Editing a nanobody against an Immunity protein 30 domain-containing protein

The target, an Immunity protein 30 domain-containing protein from Gammaproteobacteria (possibly one domain of it): MSLISELKKYSKLKSEADMKCFSDIVRKMAASKNNRYISVILLYLDDESEHIDLMNVLIGMAESFNSVDYVQCVLDNIEALNKFAPDWLEHITYRITNSEDYSNTYKALLKTHPNSDAIRRFLINFSKANPEKNTVIKSIVEDDNLRSLCRRPHL

The starting nanobody: QVQLQESGGGLVQPGGSLRLSCAASGRTSGIKASSWFRQAPGKEREFVAVAYYGNGATFYADSVQGRFTVSRDDAKNTVYLQMNSLKPEDTAVYYCAITIRLSVGDYDQYWGQGTQVTVSA

Predicted starting complex, target first:
Amino acid sequence: MSLISELKKYSKLKSEADMKCFSDIVRKMAASKNNRYISVILLYLDDESEHIDLMNVLIGMAESFNSVDYVQCVLDNIEALNKFAPDWLEHITYRITNSEDYSNTYKALLKTHPNSDAIRRFLINFSKANPEKNTVIKSIVEDDNLRSLCRRPHL
Amino acid sequence: QVQLQESGGGLVQPGGSLRLSCAASGRTSGIKASSWFRQAPGKEREFVAVAYYGNGATFYADSVQGRFTVSRDDAKNTVYLQMNSLKPEDTAVYYCAITIRLSVGDYDQYWGQGTQVTVSA
Repeated sequence: MSLISELKKYSKLKSEADMKCFSDIVRKMAASKNNRYISVILLYLDDESEHIDLMNVLIGMAESFNSVDYVQCVLDNIEALNKFAPDWLEHITYRITNSEDYSNTYKALLKTHPNSDAIRRFLINFSKANPEKNTVIKSIVEDDNLRSLCRRPHL
Repeated sequence: QVQLQESGGGLVQPGGSLRLSCAASGRTSGIKASSWFRQAPGKEREFVAVAYYGNGATFYADSVQGRFTVSRDDAKNTVYLQMNSLKPEDTAVYYCAITIRLSVGDYDQYWGQGTQVTVSA
């Protein structure tokens, strides 16, 4: 049975034993260093879950991956996360904007992301909700800002 | 609309403690976060702390981390800022703010009038 199939088996979190098994499998996924698990882990985030500690385990295990691969998966899943776990996506985005490395990676990956318009709309709304982040979000969403170019010649 | 009333400010000696309160009234459904900002004379308003309602997460400015604690009493629609180990540089007007979700990804923010905190020997 694959780790993905085992994780699903315990995903209803019916008991303390289920939560322990679920958490142990997530830790195995992270320990494997297999990037395919990043999106799997992120997509179990759930705003309706009462298991806040487990949600924080999901985030911590996703963050244990290489920063480029982690941030890429956050961007790739922005619409699904915003639909099913908007509060946890906001939490993740806050943590990203507290890190210069994550913020720079986010900016770089956003420039060529096929869903960049939706991600920019998300970030604008995030900055409305979190005005202390206005400066870092403005930096992330703008092209080479002060080079007053009519077009984006250095994409 | 939401009305915010801060209280608990005052004069305190260095090393002392204060507890600020922010009571929200009016249309309080949809509140996603409560936050504290402060503004010292001649300085820009700066972030102090935020408490999220959904997942219970809190974040703090580096200058107050470990000394200040934000908390909520949902029954009273009130957010608190416990300020310990106060320093003269904490002297400022403290503002409460709330963030309300209008729709998925769309927010507004409301501000209180502020309460003065003075830390002085």

The site is mostly helical, taking in the target's Asp87 to Arg95 and Asn125 to Glu132. The binder meets it with all three CDRs, while framework residues Phe37 and Phe47 lie against target Glu132. Numbering is sequential along each chain, not an antibody scheme. All structures and binding changes here are computed, not measured in a lab. Each trial is compared with the working design, the best so far.

Trial 1. N55S shortens the binder's Asn55, in CDR2, which rests against target Trp88. The predicted verdict is greatly reduced binding. No reliable pose emerges, but serine may simply be too short to cover the tryptophan ring.

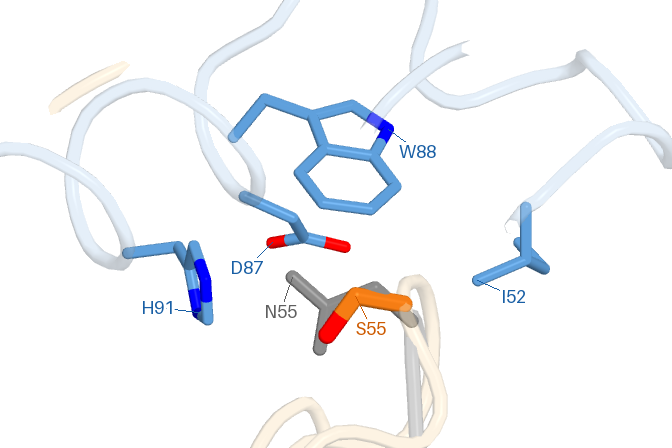
N55S near target Asp87, Trp88 and His91, with the old side chain gray, the new one orange and target residues blue. Each close-up shows one of several predicted models, with close polar atoms joined by dashes; the text follows the consensus of the predictions, so the two can differ.

Trial 2. V50H, N55Q and F59Y all alter CDR2, where Val50 touches target Tyr94, Asn55 touches Trp88, and Phe59 lies across His91, Tyr94 and Arg95. Together, they make predicted binding much worse. The complex cannot be placed with confidence. Three contacting side chains grow at once, so crowding is plausible, but no single edit can be blamed.

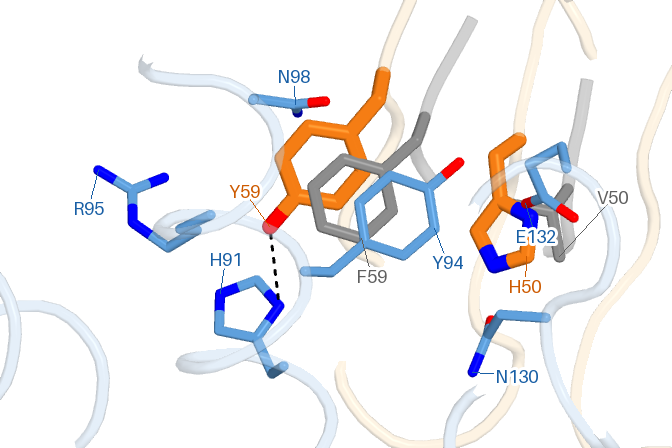
F59Y and V50H near target His91, Tyr94 and Arg95.

Trial 3. R101S removes a long, positive CDR3 side chain that only grazes target Asp87. The expected effect on affinity is strongly detrimental. There is no dependable pose, and so faint a contact hardly explains the loss. Arginine might attract the acidic Asp87 from a distance, or support the loop.

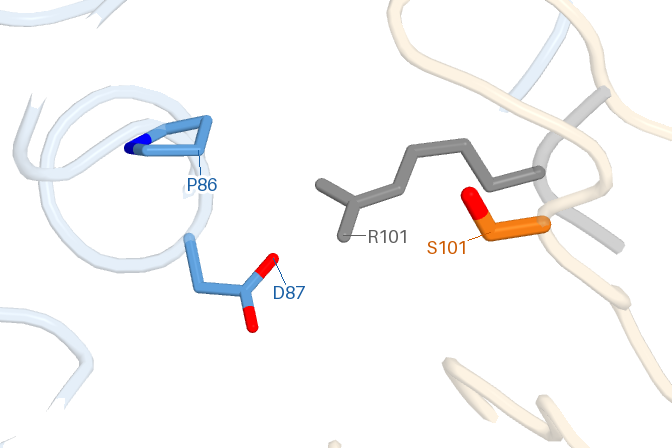
R101S beside target Pro86 and Asp87.

Trial 4. Q109L puts a hydrophobic residue in place of CDR3's Gln109, which sits against target Pro131. It is expected to leave binding about as is. Leucine keeps the contact, suggesting that the proline ring needs a carbon surface more than an amide. The edit is not kept.

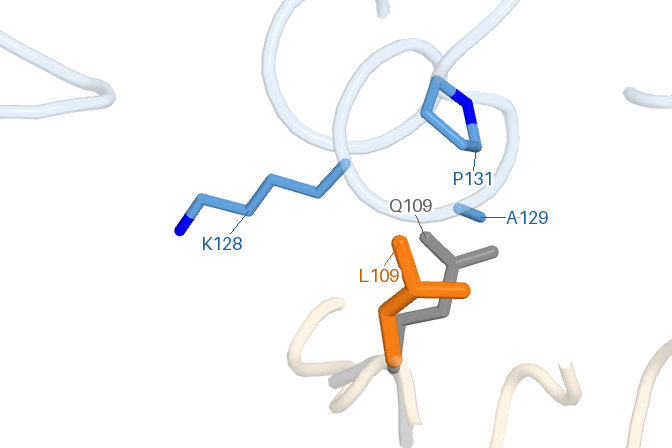
Q109L near target Lys128, Ala129 and Pro131.

Trial 5. V50T swaps a methyl for a hydroxyl on the binder residue touching target Tyr94. In the prediction, this makes the nanobody bind worse. Threonine still reaches Tyr94 and has nearly valine's shape, so the likely cost is a polar group in a spot that prefers a nonpolar one.

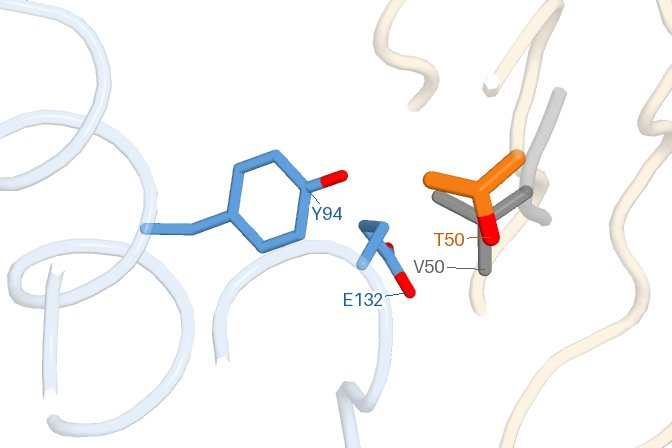
V50T near target Tyr94 and Glu132.

Trial 6. F59Y, alone this time, adds a hydroxyl to the ring spanning target His91, Tyr94 and Arg95. The computed verdict is reduced binding. Tyrosine keeps those contacts and gains a hydrogen bond to His91, but the binder's Tyr52 no longer lies against target Glu90. Accommodating the new bond may disturb the neighbouring fit by more than it is worth.

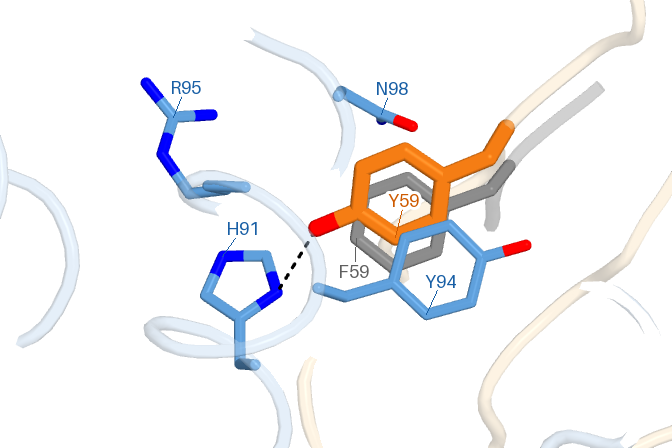
F59Y with target His91, Tyr94, Arg95 and Asn98.

Trial 7. A57N enlarges CDR2's Ala57, which just brushes target His91. Modelled binding worsens sharply. With no trustworthy pose the cause is unclear, though an amide held so close to the backbone may struggle to find a partner.

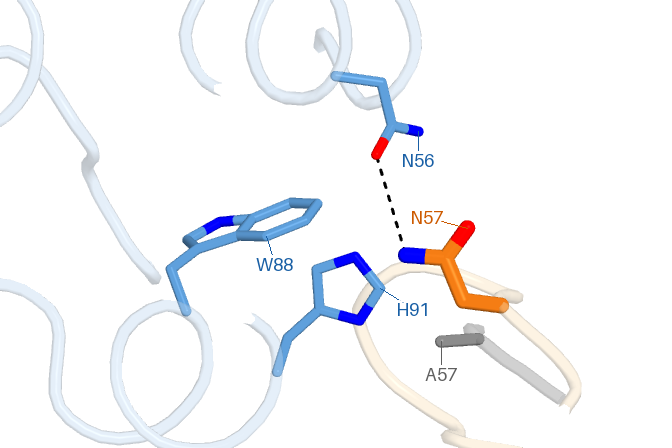
A57N near target Asn56, Trp88 and His91.

Trial 8. Y107F takes the hydroxyl off CDR3's Tyr107, which leans on target Ala129. The predicted effect on affinity is severely detrimental. No convincing pose is found. The hydroxyl seems to matter, yet it had no hydrogen bond to the target, so the contacts don't say why.

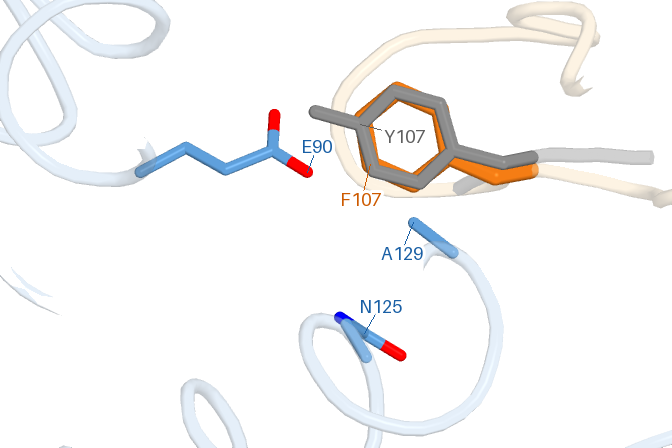
Y107F near target Glu90, Asn125 and Ala129.

Trial 9. Y52N, D106G and Y107E come together. The binder's Tyr52 hydrogen-bonds to target Glu90 and Asn130 and presses against Glu90 and Tyr94; Asp106 has no stable contact, and Tyr107 meets Ala129. The set is expected to weaken binding greatly. The pose becomes uncertain. Losing two interface rings is a likely cause, though the edits cannot be separated.

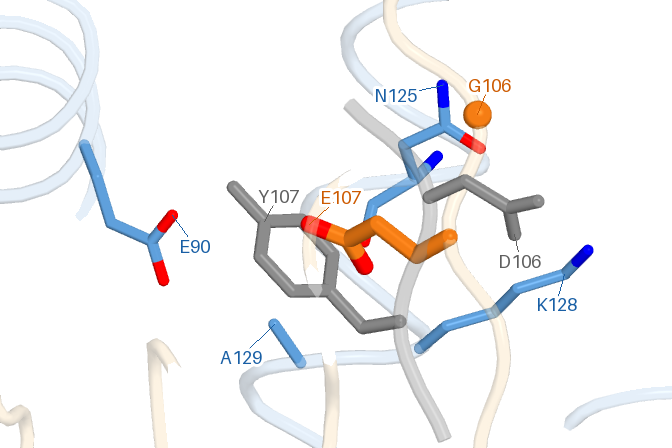
Y107E and D106G near target Asn125, Lys128 and Ala129.

Trial 10. V50W, V104H and Q109I change the binder's contacts with target Tyr94 (Val50) and Pro131 (Gln109), plus Val104, a CDR3 residue with no lasting contact. They make the nanobody bind far worse in the model. No firm pose results. Tryptophan could well overfill valine's space, but this trial does not isolate it.

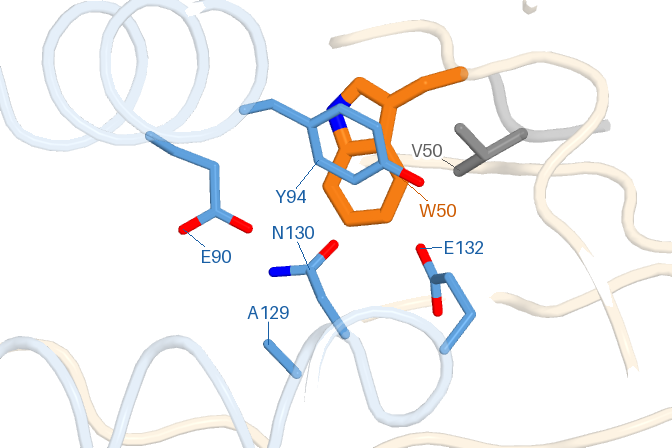
V50W near target Tyr94, Asn130 and Glu132.

Trial 11. K32Y replaces CDR1's Lys32, which forms a salt bridge with target Glu90. The predicted verdict is much reduced binding. Tyrosine hydrogen-bonds to Glu90 and lies against it, but the charge pairing is gone. That loss may contribute, or the long, rigid side chain may fit poorly.

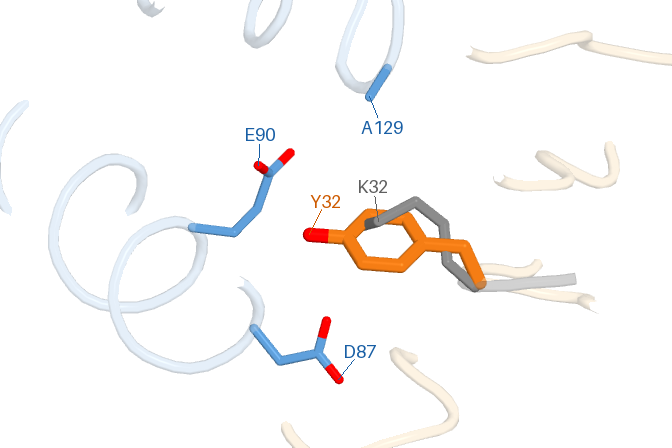
K32Y near target Asp87, Glu90 and Ala129.

Trial 12. S103G removes a CDR3 side chain that makes no consistent contact with the target. Here predicted binding improves, and the variant becomes the working design. Glycine makes no consistent contact either, so the effect is presumably indirect, perhaps letting the loop take a more suitable backbone shape.

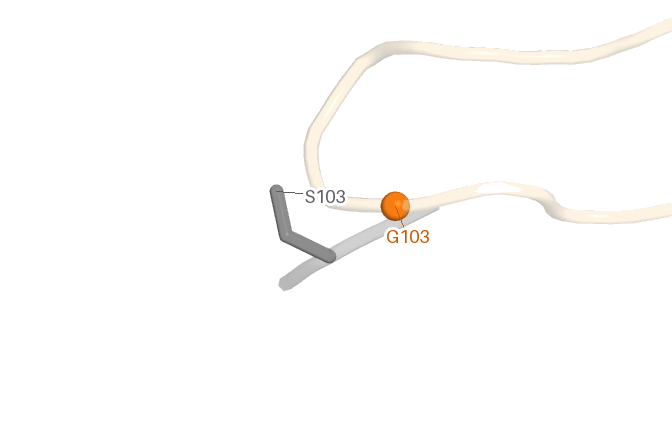
S103G, with no target residue close enough to be drawn.

Trial 13. Y52G, G105L and Y107W are combined. In the working design, Tyr52 touches target Glu90 and Tyr94 and hydrogen-bonds to Asn130, Gly105 skims Asn125 and Lys128, and Tyr107 rests on Lys128 and Ala129. The computed effect on affinity is heavily detrimental. No credible pose remains. A gap left in CDR2 and added bulk in CDR3 could both be responsible.

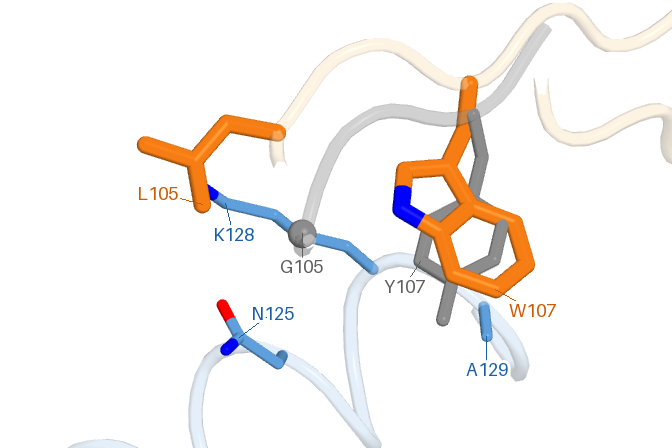
Y107W and G105L laid onto the earlier design's pose, near target Asn125, Lys128 and Ala129.

Trial 14. Y52R, F59Y and Y107R alter three binder rings: Tyr52 by target Glu90, Tyr94 and Asn130, Phe59 over His91, Tyr94 and Arg95, and Tyr107 by Lys128 and Ala129. This is expected to weaken binding drastically. Again the placement is unreliable. F59Y was already unfavorable alone, and flexible arginines probably substitute poorly for flat rings.

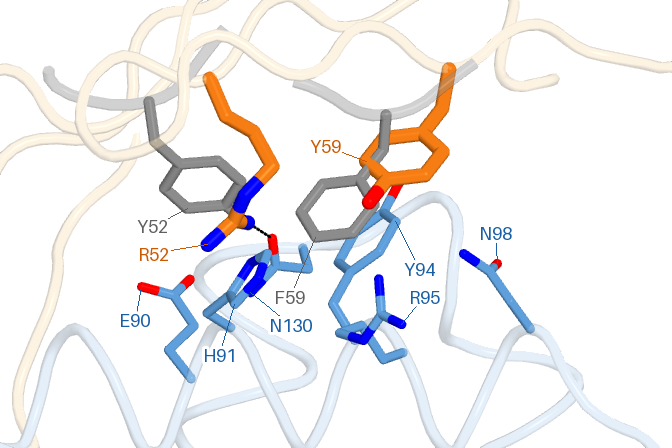
Y52R and F59Y near target Glu90, His91, Tyr94, Arg95 and Asn130.

Trial 15. V50M keeps the binder's contact residue for target Tyr94 hydrophobic but lengthens it. The model has it binding far worse. No clear pose is obtained. Taken with threonine, this suggests that the position needs both valine's compact shape and its nonpolar surface.

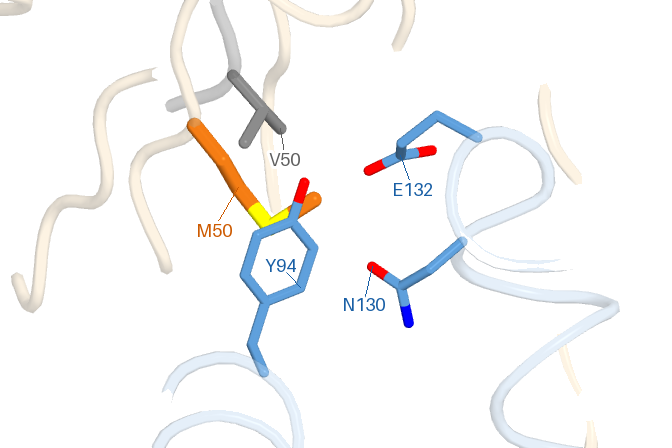
V50M near target Tyr94, Asn130 and Glu132.

Trial 16. K32H replaces the lysine that pairs with target Glu90 and now also touches Ala129. The predicted verdict is improved binding, and the edit joins S103G in the working design. Histidine hydrogen-bonds to Glu90 and nestles against it, while the binder's Asn55 gains a hydrogen bond to the backbone of target Asp87. So the salt bridge appears dispensable. Tyrosine made the same kinds of contact with Glu90, which suggests that histidine's smaller ring lets the neighbouring loop seat better.

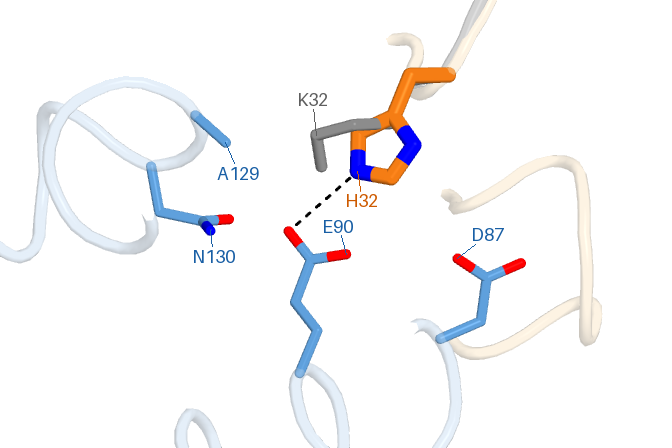
K32H near target Asp87, Glu90, Ala129 and Asn130.

Trial 17. Y52T, on its own, trims the ring that contacts target Glu90, Tyr94 and Asn130. Computed binding worsens greatly. Threonine holds no steady contact and the pose shifts. The binder's His32 trades its hydrogen bond with Glu90 for one with the backbone of Ala129, and Ser35 meets target Pro131. Meanwhile Val50 leaves Tyr94 and Asn55 loses its bond to Asp87. Tyr52 therefore seems to anchor the whole arrangement.

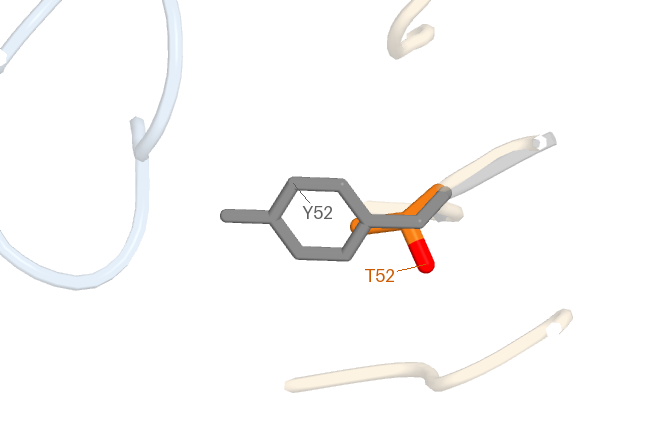
Y52T, with the old binder laid onto the new pose and no target residue close enough to be drawn.

Trial 18. Y53W, A57Q and Q109I are made together. CDR2's Tyr53 has no persistent contact, Ala57 now sits against target His91, and Gln109 touches Pro131. The predicted effect on affinity is beneficial, and all three are kept. Trp53 has no persistent contact either, and Ile109 stays on Pro131. Gln57 hydrogen-bonds to target Asn56 and lies against Trp88 and His91. Its extra methylene may provide reach that asparagine lacked, but the gain belongs to the three edits jointly.

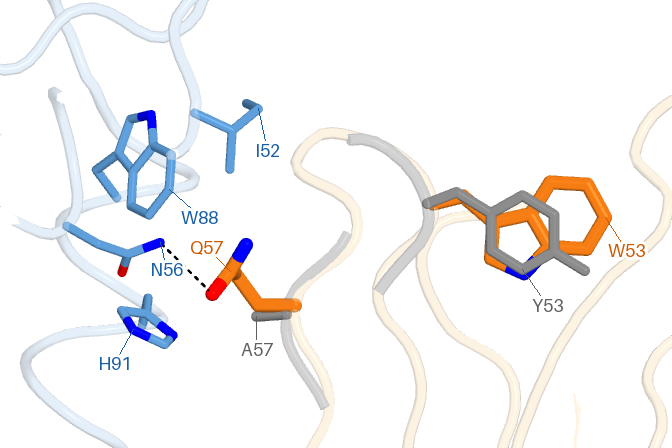
A57Q and Y53W near target Ile52, Asn56, Trp88 and His91.

The best design carries K32H, Y53W, A57Q, S103G and Q109I. It has a confidently modelled interface and is predicted to bind far better than the start.

Its sequence: QVQLQESGGGLVQPGGSLRLSCAASGRTSGIHASSWFRQAPGKEREFVAVAYWGNGQTFYADSVQGRFTVSRDDAKNTVYLQMNSLKPEDTAVYYCAITIRLGVGDYDIYWGQGTQVTVSA

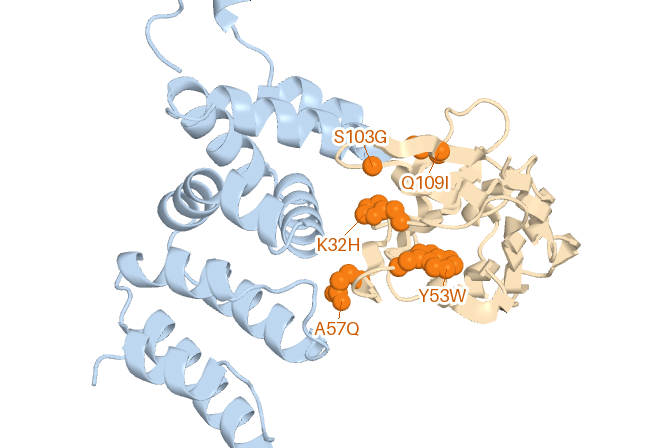
The whole final complex, with the target pale blue, the binder pale orange and the side chains that differ from the start as orange spheres.

So what does this target want? The predictions favor a close CDR2 fit around target Glu90, His91 and Tyr94: tyrosine at binder position 52, which also bonds to Asn130, a small nonpolar valine at 50, and phenylalanine without a hydroxyl at 59. At 32, they favor histidine as a compact hydrogen-bonding partner for Glu90. Asn55 suits target Trp88 and the Asp87 backbone, and Gln57 reaches target Asn56, though it was only tried alongside other edits.

In CDR3, the predictions favor keeping Arg101 and Tyr107 despite their modest contacts, with glycine at 103. Position 109 accepts a branched hydrophobic residue against target Pro131. Framework Phe37 and Phe47 remain against target Glu132 but were never varied.

The edits to avoid, by these predictions, are shrinking the side chains at 52, 55 or 101, making 50 larger or more polar, putting asparagine at 57 or tyrosine at 32 or 59, and removing the hydroxyl at 107. A new hydrogen bond appears to be worth having only if the surrounding fit survives.